Biochemist: Our minibinder covers a largely helical, partly hydrophobic surface of a DUF2693 domain-containing protein from Bacteroidales.

The target is: MTENYLVRILTDELTSFTDLPFWQIQTKVCDAVHRAMRQTDGLDEFINALQNRIVRFSYKKTDGSVREAIGTMKPSVLSTLSAKMQSGQKRRSTGCIVYFDLEREDWRCFRPENFLSIL

The two-helix starting binder is: METEEERRKREEYIHLLVAHQLSNLKDLFREILESSGQDTEEIFERLVESSREFRLRELRKRFSQ

The predicted pose of the binder on its target:
Amino acid sequence: MTENYLVRILTDELTSFTDLPFWQIQTKVCDAVHRAMRQTDGLDEFINALQNRIVRFSYKKTDGSVREAIGTMKPSVLSTLSAKMQSGQKRRSTGCIVYFDLEREDWRCFRPENFLSIL
Amino acid sequence: METEEERRKREEYIHLLVAHQLSNLKDLFREILESSGQDTEEIFERLVESSREFRLRELRKRFSQ
């Protein structure tokens, strides 16, 4: 029900900036909102997996290539790292997913829109 | 009972989800507003902020359950 309210508000605002009929704008907005919610569901599962286990997953790097990584944010695994490795986290989680990369033995991050899948 | 650290982590997570949800909406807003030939920067920012405020409010309610 809440998704319908957002769709209506956005559609009403956008209608005056296009010659498309109202129903076409509403459909475009509805599709965009629906895709966003689907993407978030997959990210929920991934973020939860990172907190609870070691995860094999893939994402697109900034250069467009795909990285298949093994990593975690599970506290019990992180607590086994050396103090130097634990203190090496250099970026705050502002708009990025941060994880400890077990193959690189270092912290890495990527933007959520680049997440591909759990493997 | 939730600690302050748990609340901060939940807020960070909520903001991450909202930022991700907005990316598809921003693409749609650009598509429509840029085709209008008008100066639409103010309306684009307003639509983004309205969408952000709406989604933050909804996710905060969901995760407070």
């Amino acid at each position: 029900m809440t998704e319908n309210y957002l769709v209506r508000i956005l559609t009403d605002e956008l209608t005056s900036f296009t010659d498309l009929p109202f129903w076409q704008i509403q459909t475009k907005v509805c599709d965009a909102v629906h895709r966003a919610m689907r993407q978030t569901d997959g990210l929920d599962e991934f973020i939860n997996a990172l907190q609870n286990r070691i995860v094999r997953f893939s994402y697109k790097k900034t250069d467009g290539s795909v990285r298949e990584a093994i990593g975690t944010m599970k506290p019990s695994v992180l607590s086994t790292l050396s103090a130097k490795m634990q203190s090496g986290q250099k970026r705050r989680s502002t708009g990025c997913i941060v994880y400890f990369d077990l193959e690189r033995e270092d912290w890495r991050c990527f933007r959520p829109e680049n997440f591909l899948s759990i493997l | 009972m939730e600690t302050e650290e748990e609340r901060r982590k939940r807020e960070e997570y909520i903001h991450l989800l909202v930022a991700h949800q907005l990316s598809n909406l921003k693409d749609l807003f650009r598509e429509i507003l840029e085709s209008s030939g008008q100066d639409t920067e103010e309306i684009f920012e307003r639509l983004v902020e309205s969408s952000r405020e709406f989604r933050l409010r909804e996710l905060r309610k969901r995760f407070s359950q």

Structural biologist: All structures and outcomes here are predictions, untested by experiment. Each round is compared with the template, the best design so far.

Biochemist: Do binder mutations E31→L, R46→H and L47→V give the target a stronger partner?

Structural biologist: No, a far weaker one is predicted. E31 and R46 form salt bridges with target K28 and E13, and L47 rests against target E13 and L14. The variant cannot be placed reliably, and no single mutation can be blamed.

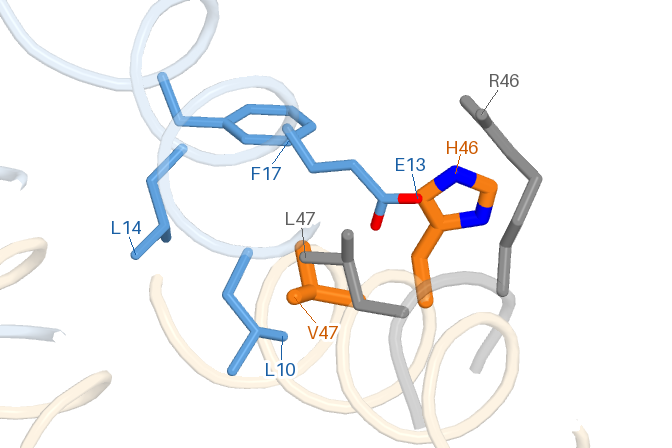
L47→V and R46→H near target L10, E13, L14 and F17, with old side chains gray, new ones orange and target residues blue. Each close-up shows one of several predicted models, with close polar atoms joined by dashes; the discussion ignores those that don't recur across predictions.

Biochemist: Should I worry about Y13→E?

Structural biologist: Yes, binding is predicted to worsen. The first-helix tyrosine covers target I47. Glutamate's placement is uncertain, but nearby target D44 might repel it.

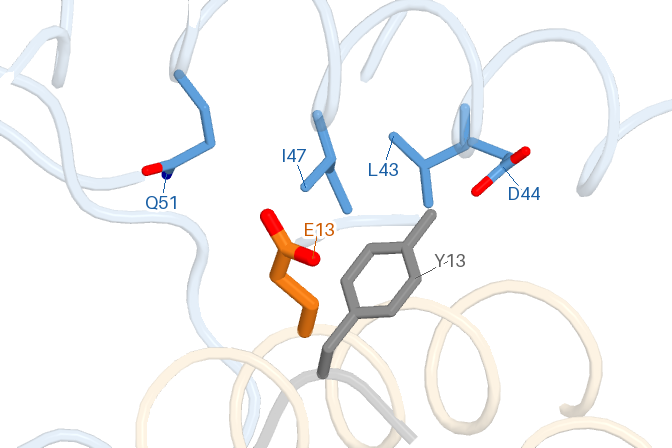
Y13→E near target D44 and I47.

Biochemist: How does binding shift, if at all, with L33→I?

Structural biologist: Predicted binding shifts downward. Leucine meets target L14 and F17. Isoleucine branches nearer the backbone and may fit less well, though its pose is unresolved.

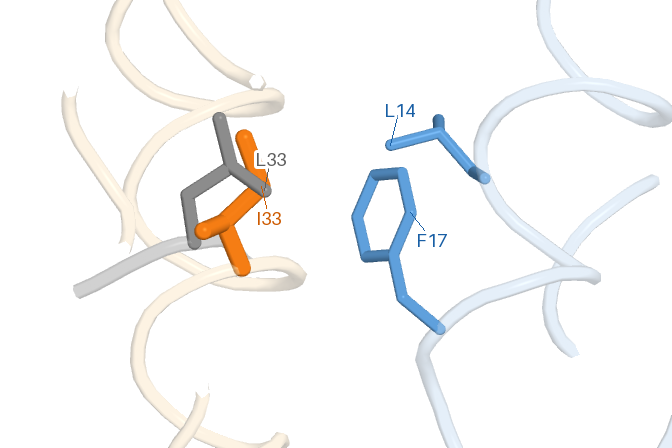
L33→I beside target L14 and F17.

Biochemist: Claim: T40→E makes a better binder. Agree?

Structural biologist: Disagree; it is expected to bind worse. This loop threonine leans on target F17. A charge may suit that ring poorly, but no dependable pose shows it.

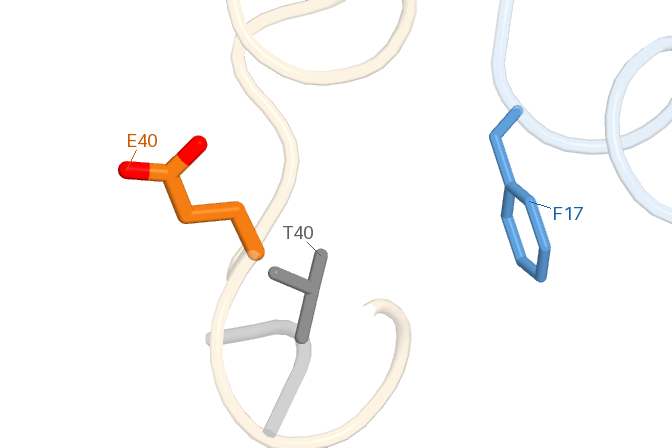
T40→E beside target F17.

Biochemist: Could H20→Q, Q21→L and T40→L make a stronger partner?

Structural biologist: No, a weaker one, as modelled. Binder H20 touches target L43, P112 and E113, while Q21 hydrogen-bonds to target T40. Leucine cannot keep that bond, but the loop contact with target F17 is mutated too, and the new arrangement is uncertain.

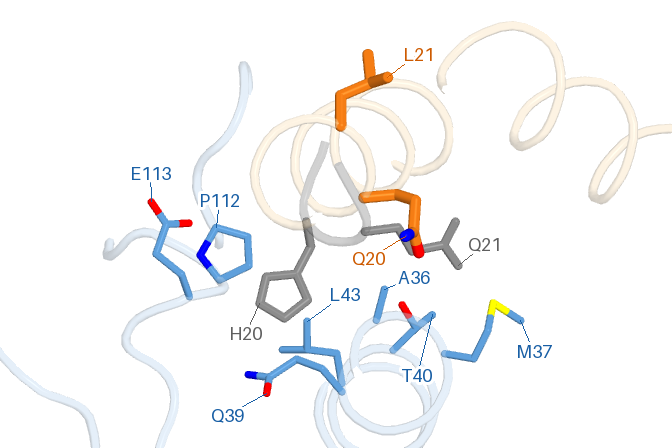
H20→Q and Q21→L, laid onto the template's pose, near target T40, L43 and P112.

Biochemist: I'm worried H20→F, L33→I and E58→D might wreck binding. Should I be?

Structural biologist: Yes, predicted binding worsens, with no trustworthy pose. Phenylalanine lacks histidine's polar nitrogens, and aspartate shortens a side chain that reaches target T2. L33→I is unfavorable alone, so the others may not be responsible.

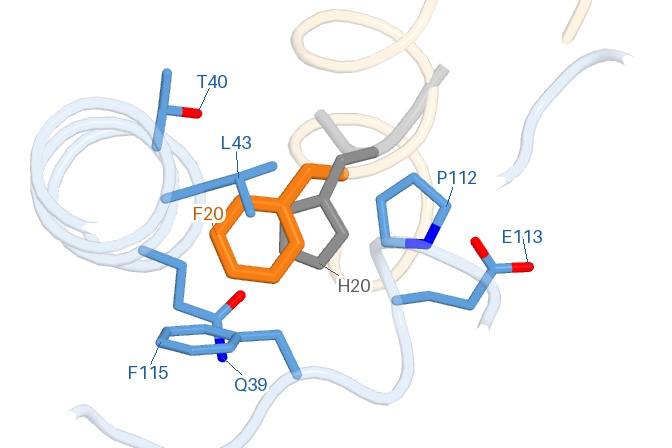
H20→F near target L43, P112 and E113.

Biochemist: Does Q38→M shift binding?

Structural biologist: Downward, in the prediction. The loop glutamine lies against target F17. Methionine often suits aromatic rings, but its position is unclear and the loss unexplained.

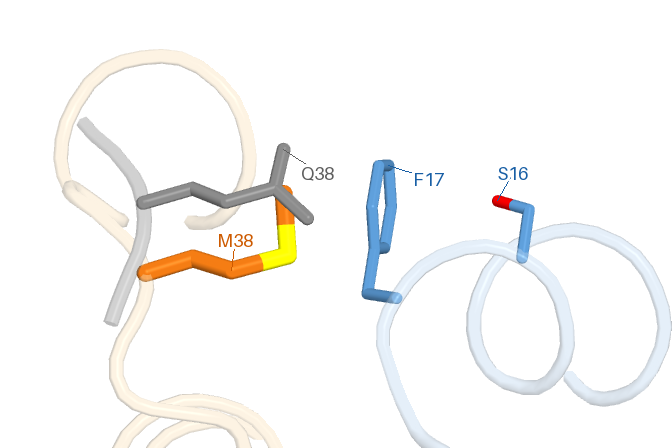
Q38→M near target S16 and F17.

Biochemist: Suppose I claim S50→I beats the template.

Structural biologist: I agree, it is predicted to bind better, and becomes the template. Serine on the second helix has no steady partner, whereas isoleucine reaches target I9, plausibly extending the hydrophobic interface. Binder L47 gains target L10, while R55 loses its packing against target M37.

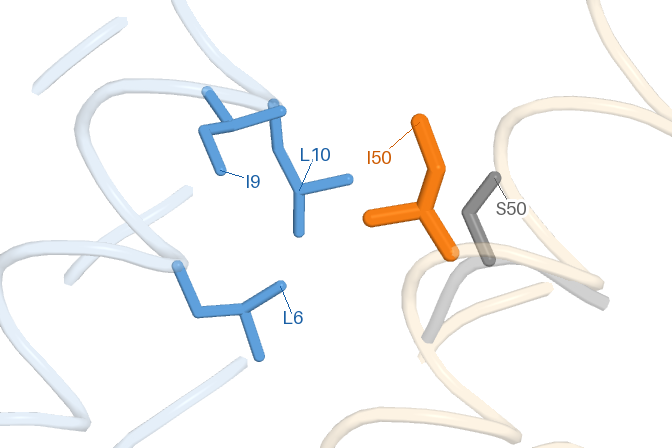
S50→I near target L6, I9 and L10.

Biochemist: Could you check whether I43→F gives a stronger partner?

Structural biologist: A weaker one is predicted. Phenylalanine keeps isoleucine's contacts with target E13 and F17 and adds L14. Despite other gains, binder Q21 loses its hydrogen bond to target T40, and L28 leaves target V29. The bulkier ring may displace the binder.

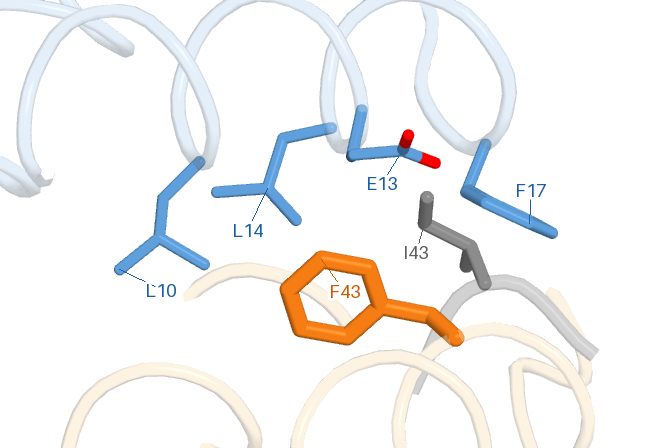
I43→F near target E13, L14 and F17, with the old binder laid onto the new pose.

Biochemist: Is R55→F cause for worry?

Structural biologist: No, it should enhance predicted binding, and it joins the template. Arginine only grazes target M37 and T40, while phenylalanine settles against target A36 and M37, which probably prefer a nonpolar neighbor. The gain comes although binder E31 loses its salt bridge to target K28.

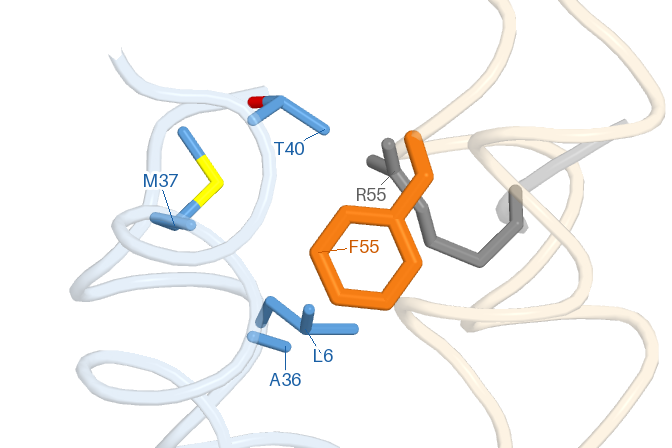
R55→F near target A36, M37 and T40.

Biochemist: How does binding respond to T40→S?

Structural biologist: No real shift is predicted. Serine lacks threonine's methyl and only brushes target F17, so that packing seems dispensable. We keep threonine.

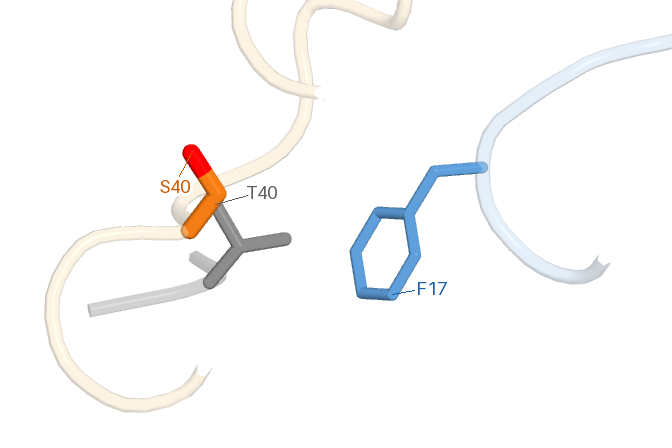
T40→S beside target F17.

Biochemist: Claim: Q38→K improves on the template. Agree?

Structural biologist: Disagree; computed binding is about equal. Lysine retains the contact with target F17 and hydrogen-bonds to the backbone of target S16, without evident benefit.

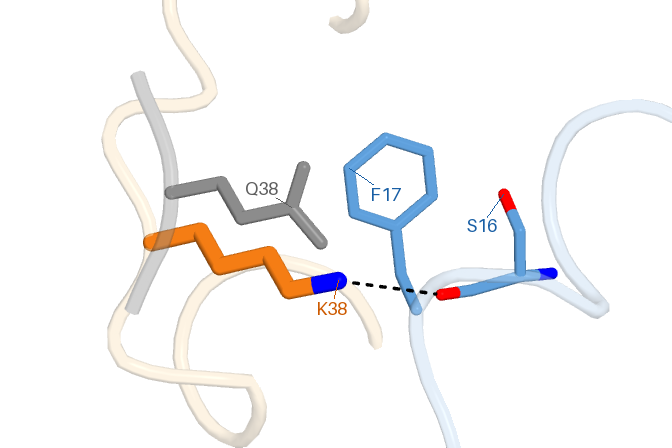
Q38→K near target S16 and F17.

Biochemist: Does I32→A offer a stronger partner?

Structural biologist: No, an equivalent one is expected. Isoleucine spans target L14, T18 and I25; alanine reaches only L14. The contacts don't explain this tolerance.

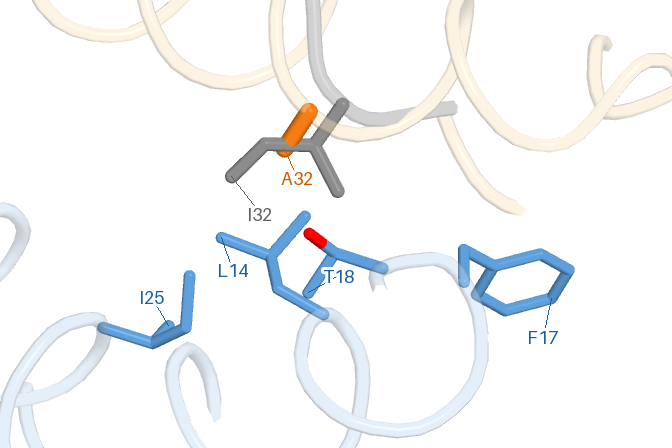
I32→A near target L14, T18 and I25.

Biochemist: Might K9→T, R10→S and Q38→A ruin binding?

Structural biologist: No, they seem to leave predicted binding alone. Position 9 trades target M73 for Q51, position 10 goes from skimming that glutamine to hydrogen-bonding with it, and position 38 releases target F17. Gains and losses may cancel.

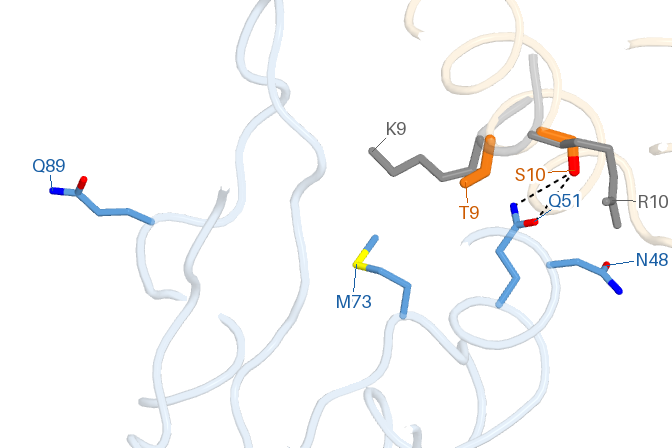
K9→T and R10→S near target Q51 and M73.

Biochemist: Is there any shift with R57→E?

Structural biologist: Essentially none is predicted. Either side chain scarcely reaches target M1, so charge probably matters little there.

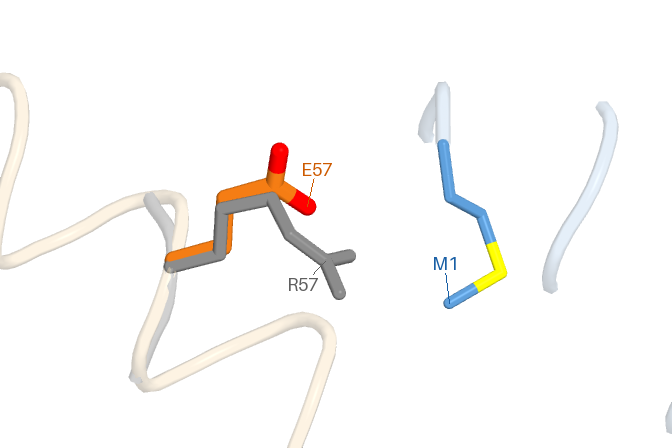
R57→E beside target M1.

Biochemist: Claim: Y13→K, Q21→G and I50→S together bind better. Agree or disagree?

Structural biologist: Agree, far better in the prediction, and all are carried forward. Tyrosine contacts target I47, Q51, I97 and the V98 backbone. Lysine keeps I47, forms a salt bridge with target D44 and hydrogen-bonds to target N48. Glycine gives up glutamine's hydrogen bonds to target A36 and T40, perhaps letting the first helix sit closer: binder H20 gains a bond to the backbone of target P112, and N24 meets target R35. Serine surrenders the contact with target I9. No mutation is isolated, so the credit belongs to the set.

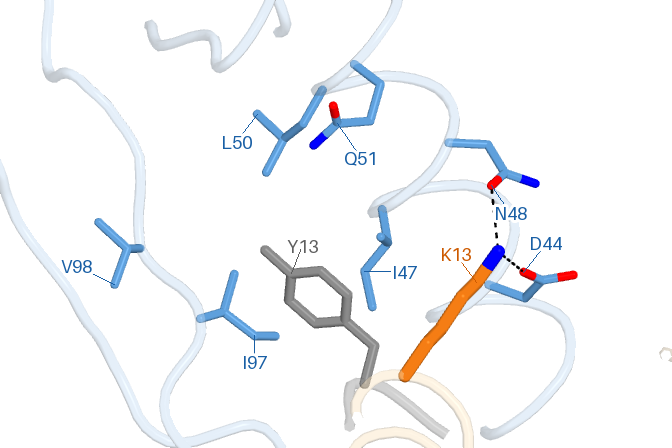
Y13→K near target D44, I47 and N48.

Biochemist: Would R46→H alone make a stronger partner?

Structural biologist: No, an equivalent one, as modelled. A hydrogen bond to target E13 replaces the salt bridge and apparently suffices. Arginine stays.

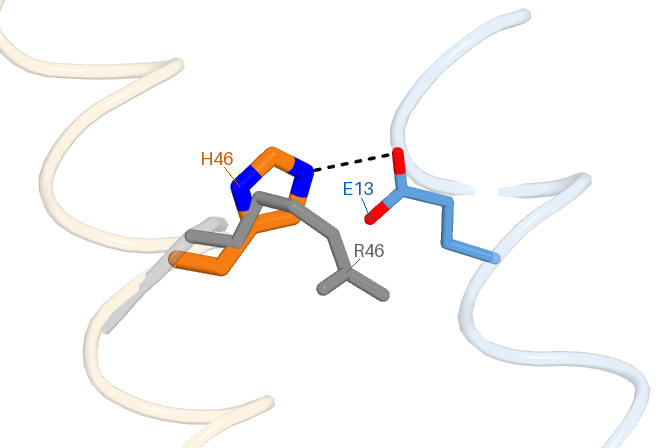
R46→H beside target E13.

Biochemist: Should L16→I, L33→G and F54→I worry me?

Structural biologist: Yes, binding is predicted to worsen greatly. Position 16 exchanges target G95 and C96 for I97, and position 54 exchanges target T2 and E3 for Y5. Glycine abandons target L14 and F17 and may loosen the helix, though the effects cannot be separated.

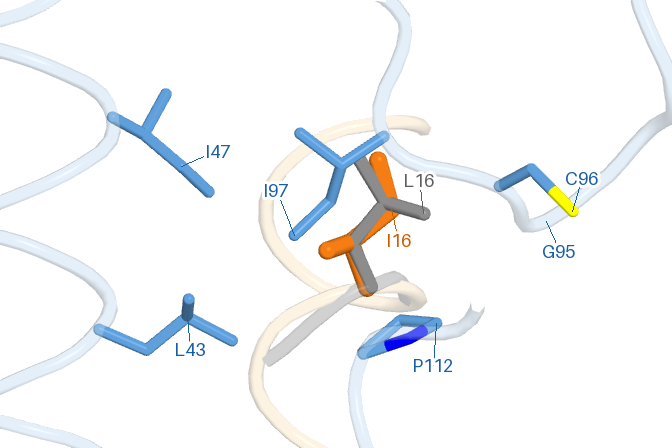
L16→I near target G95, C96, I97 and P112.

Biochemist: Which design is best overall?

Structural biologist: The one carrying Y13→K, Q21→G and R55→F, with position 50 back to serine. It has a confidently modelled interface and is predicted to bind far better than the start: METEEERRKREEKIHLLVAHGLSNLKDLFREILESSGQDTEEIFERLVESSREFFLRELRKRFSQ

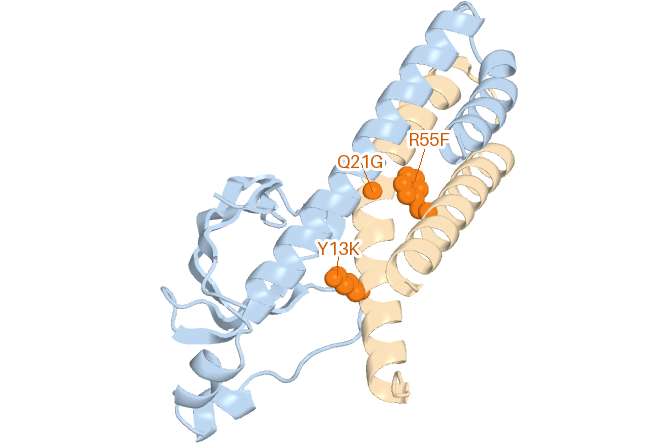
The final complex, with the target pale blue, the binder pale orange and side chains that differ from the start as orange spheres.

Biochemist: So what does this target want from a binder?

Structural biologist: The predictions favor a broad nonpolar face. Binder F29, L33, I43 and L47 cover the patch formed by target L10, L14 and F17, while binder L16, L25 and F54 extend the packing. Phenylalanine at 55 suits target A36 and M37. Lysine at 13, facing target D44 and N48, and glycine at 21 are favored as part of a combination, alongside the retained H20. Position 46 accepts arginine or histidine opposite target E13.

The predictions argue against glutamate at binder 13 or 40, isoleucine at 33, methionine at 38 and phenylalanine at 43. Around target F17, they tolerate some trimming but reward none of the larger side chains tried, so an added contact is no guarantee of a better fit.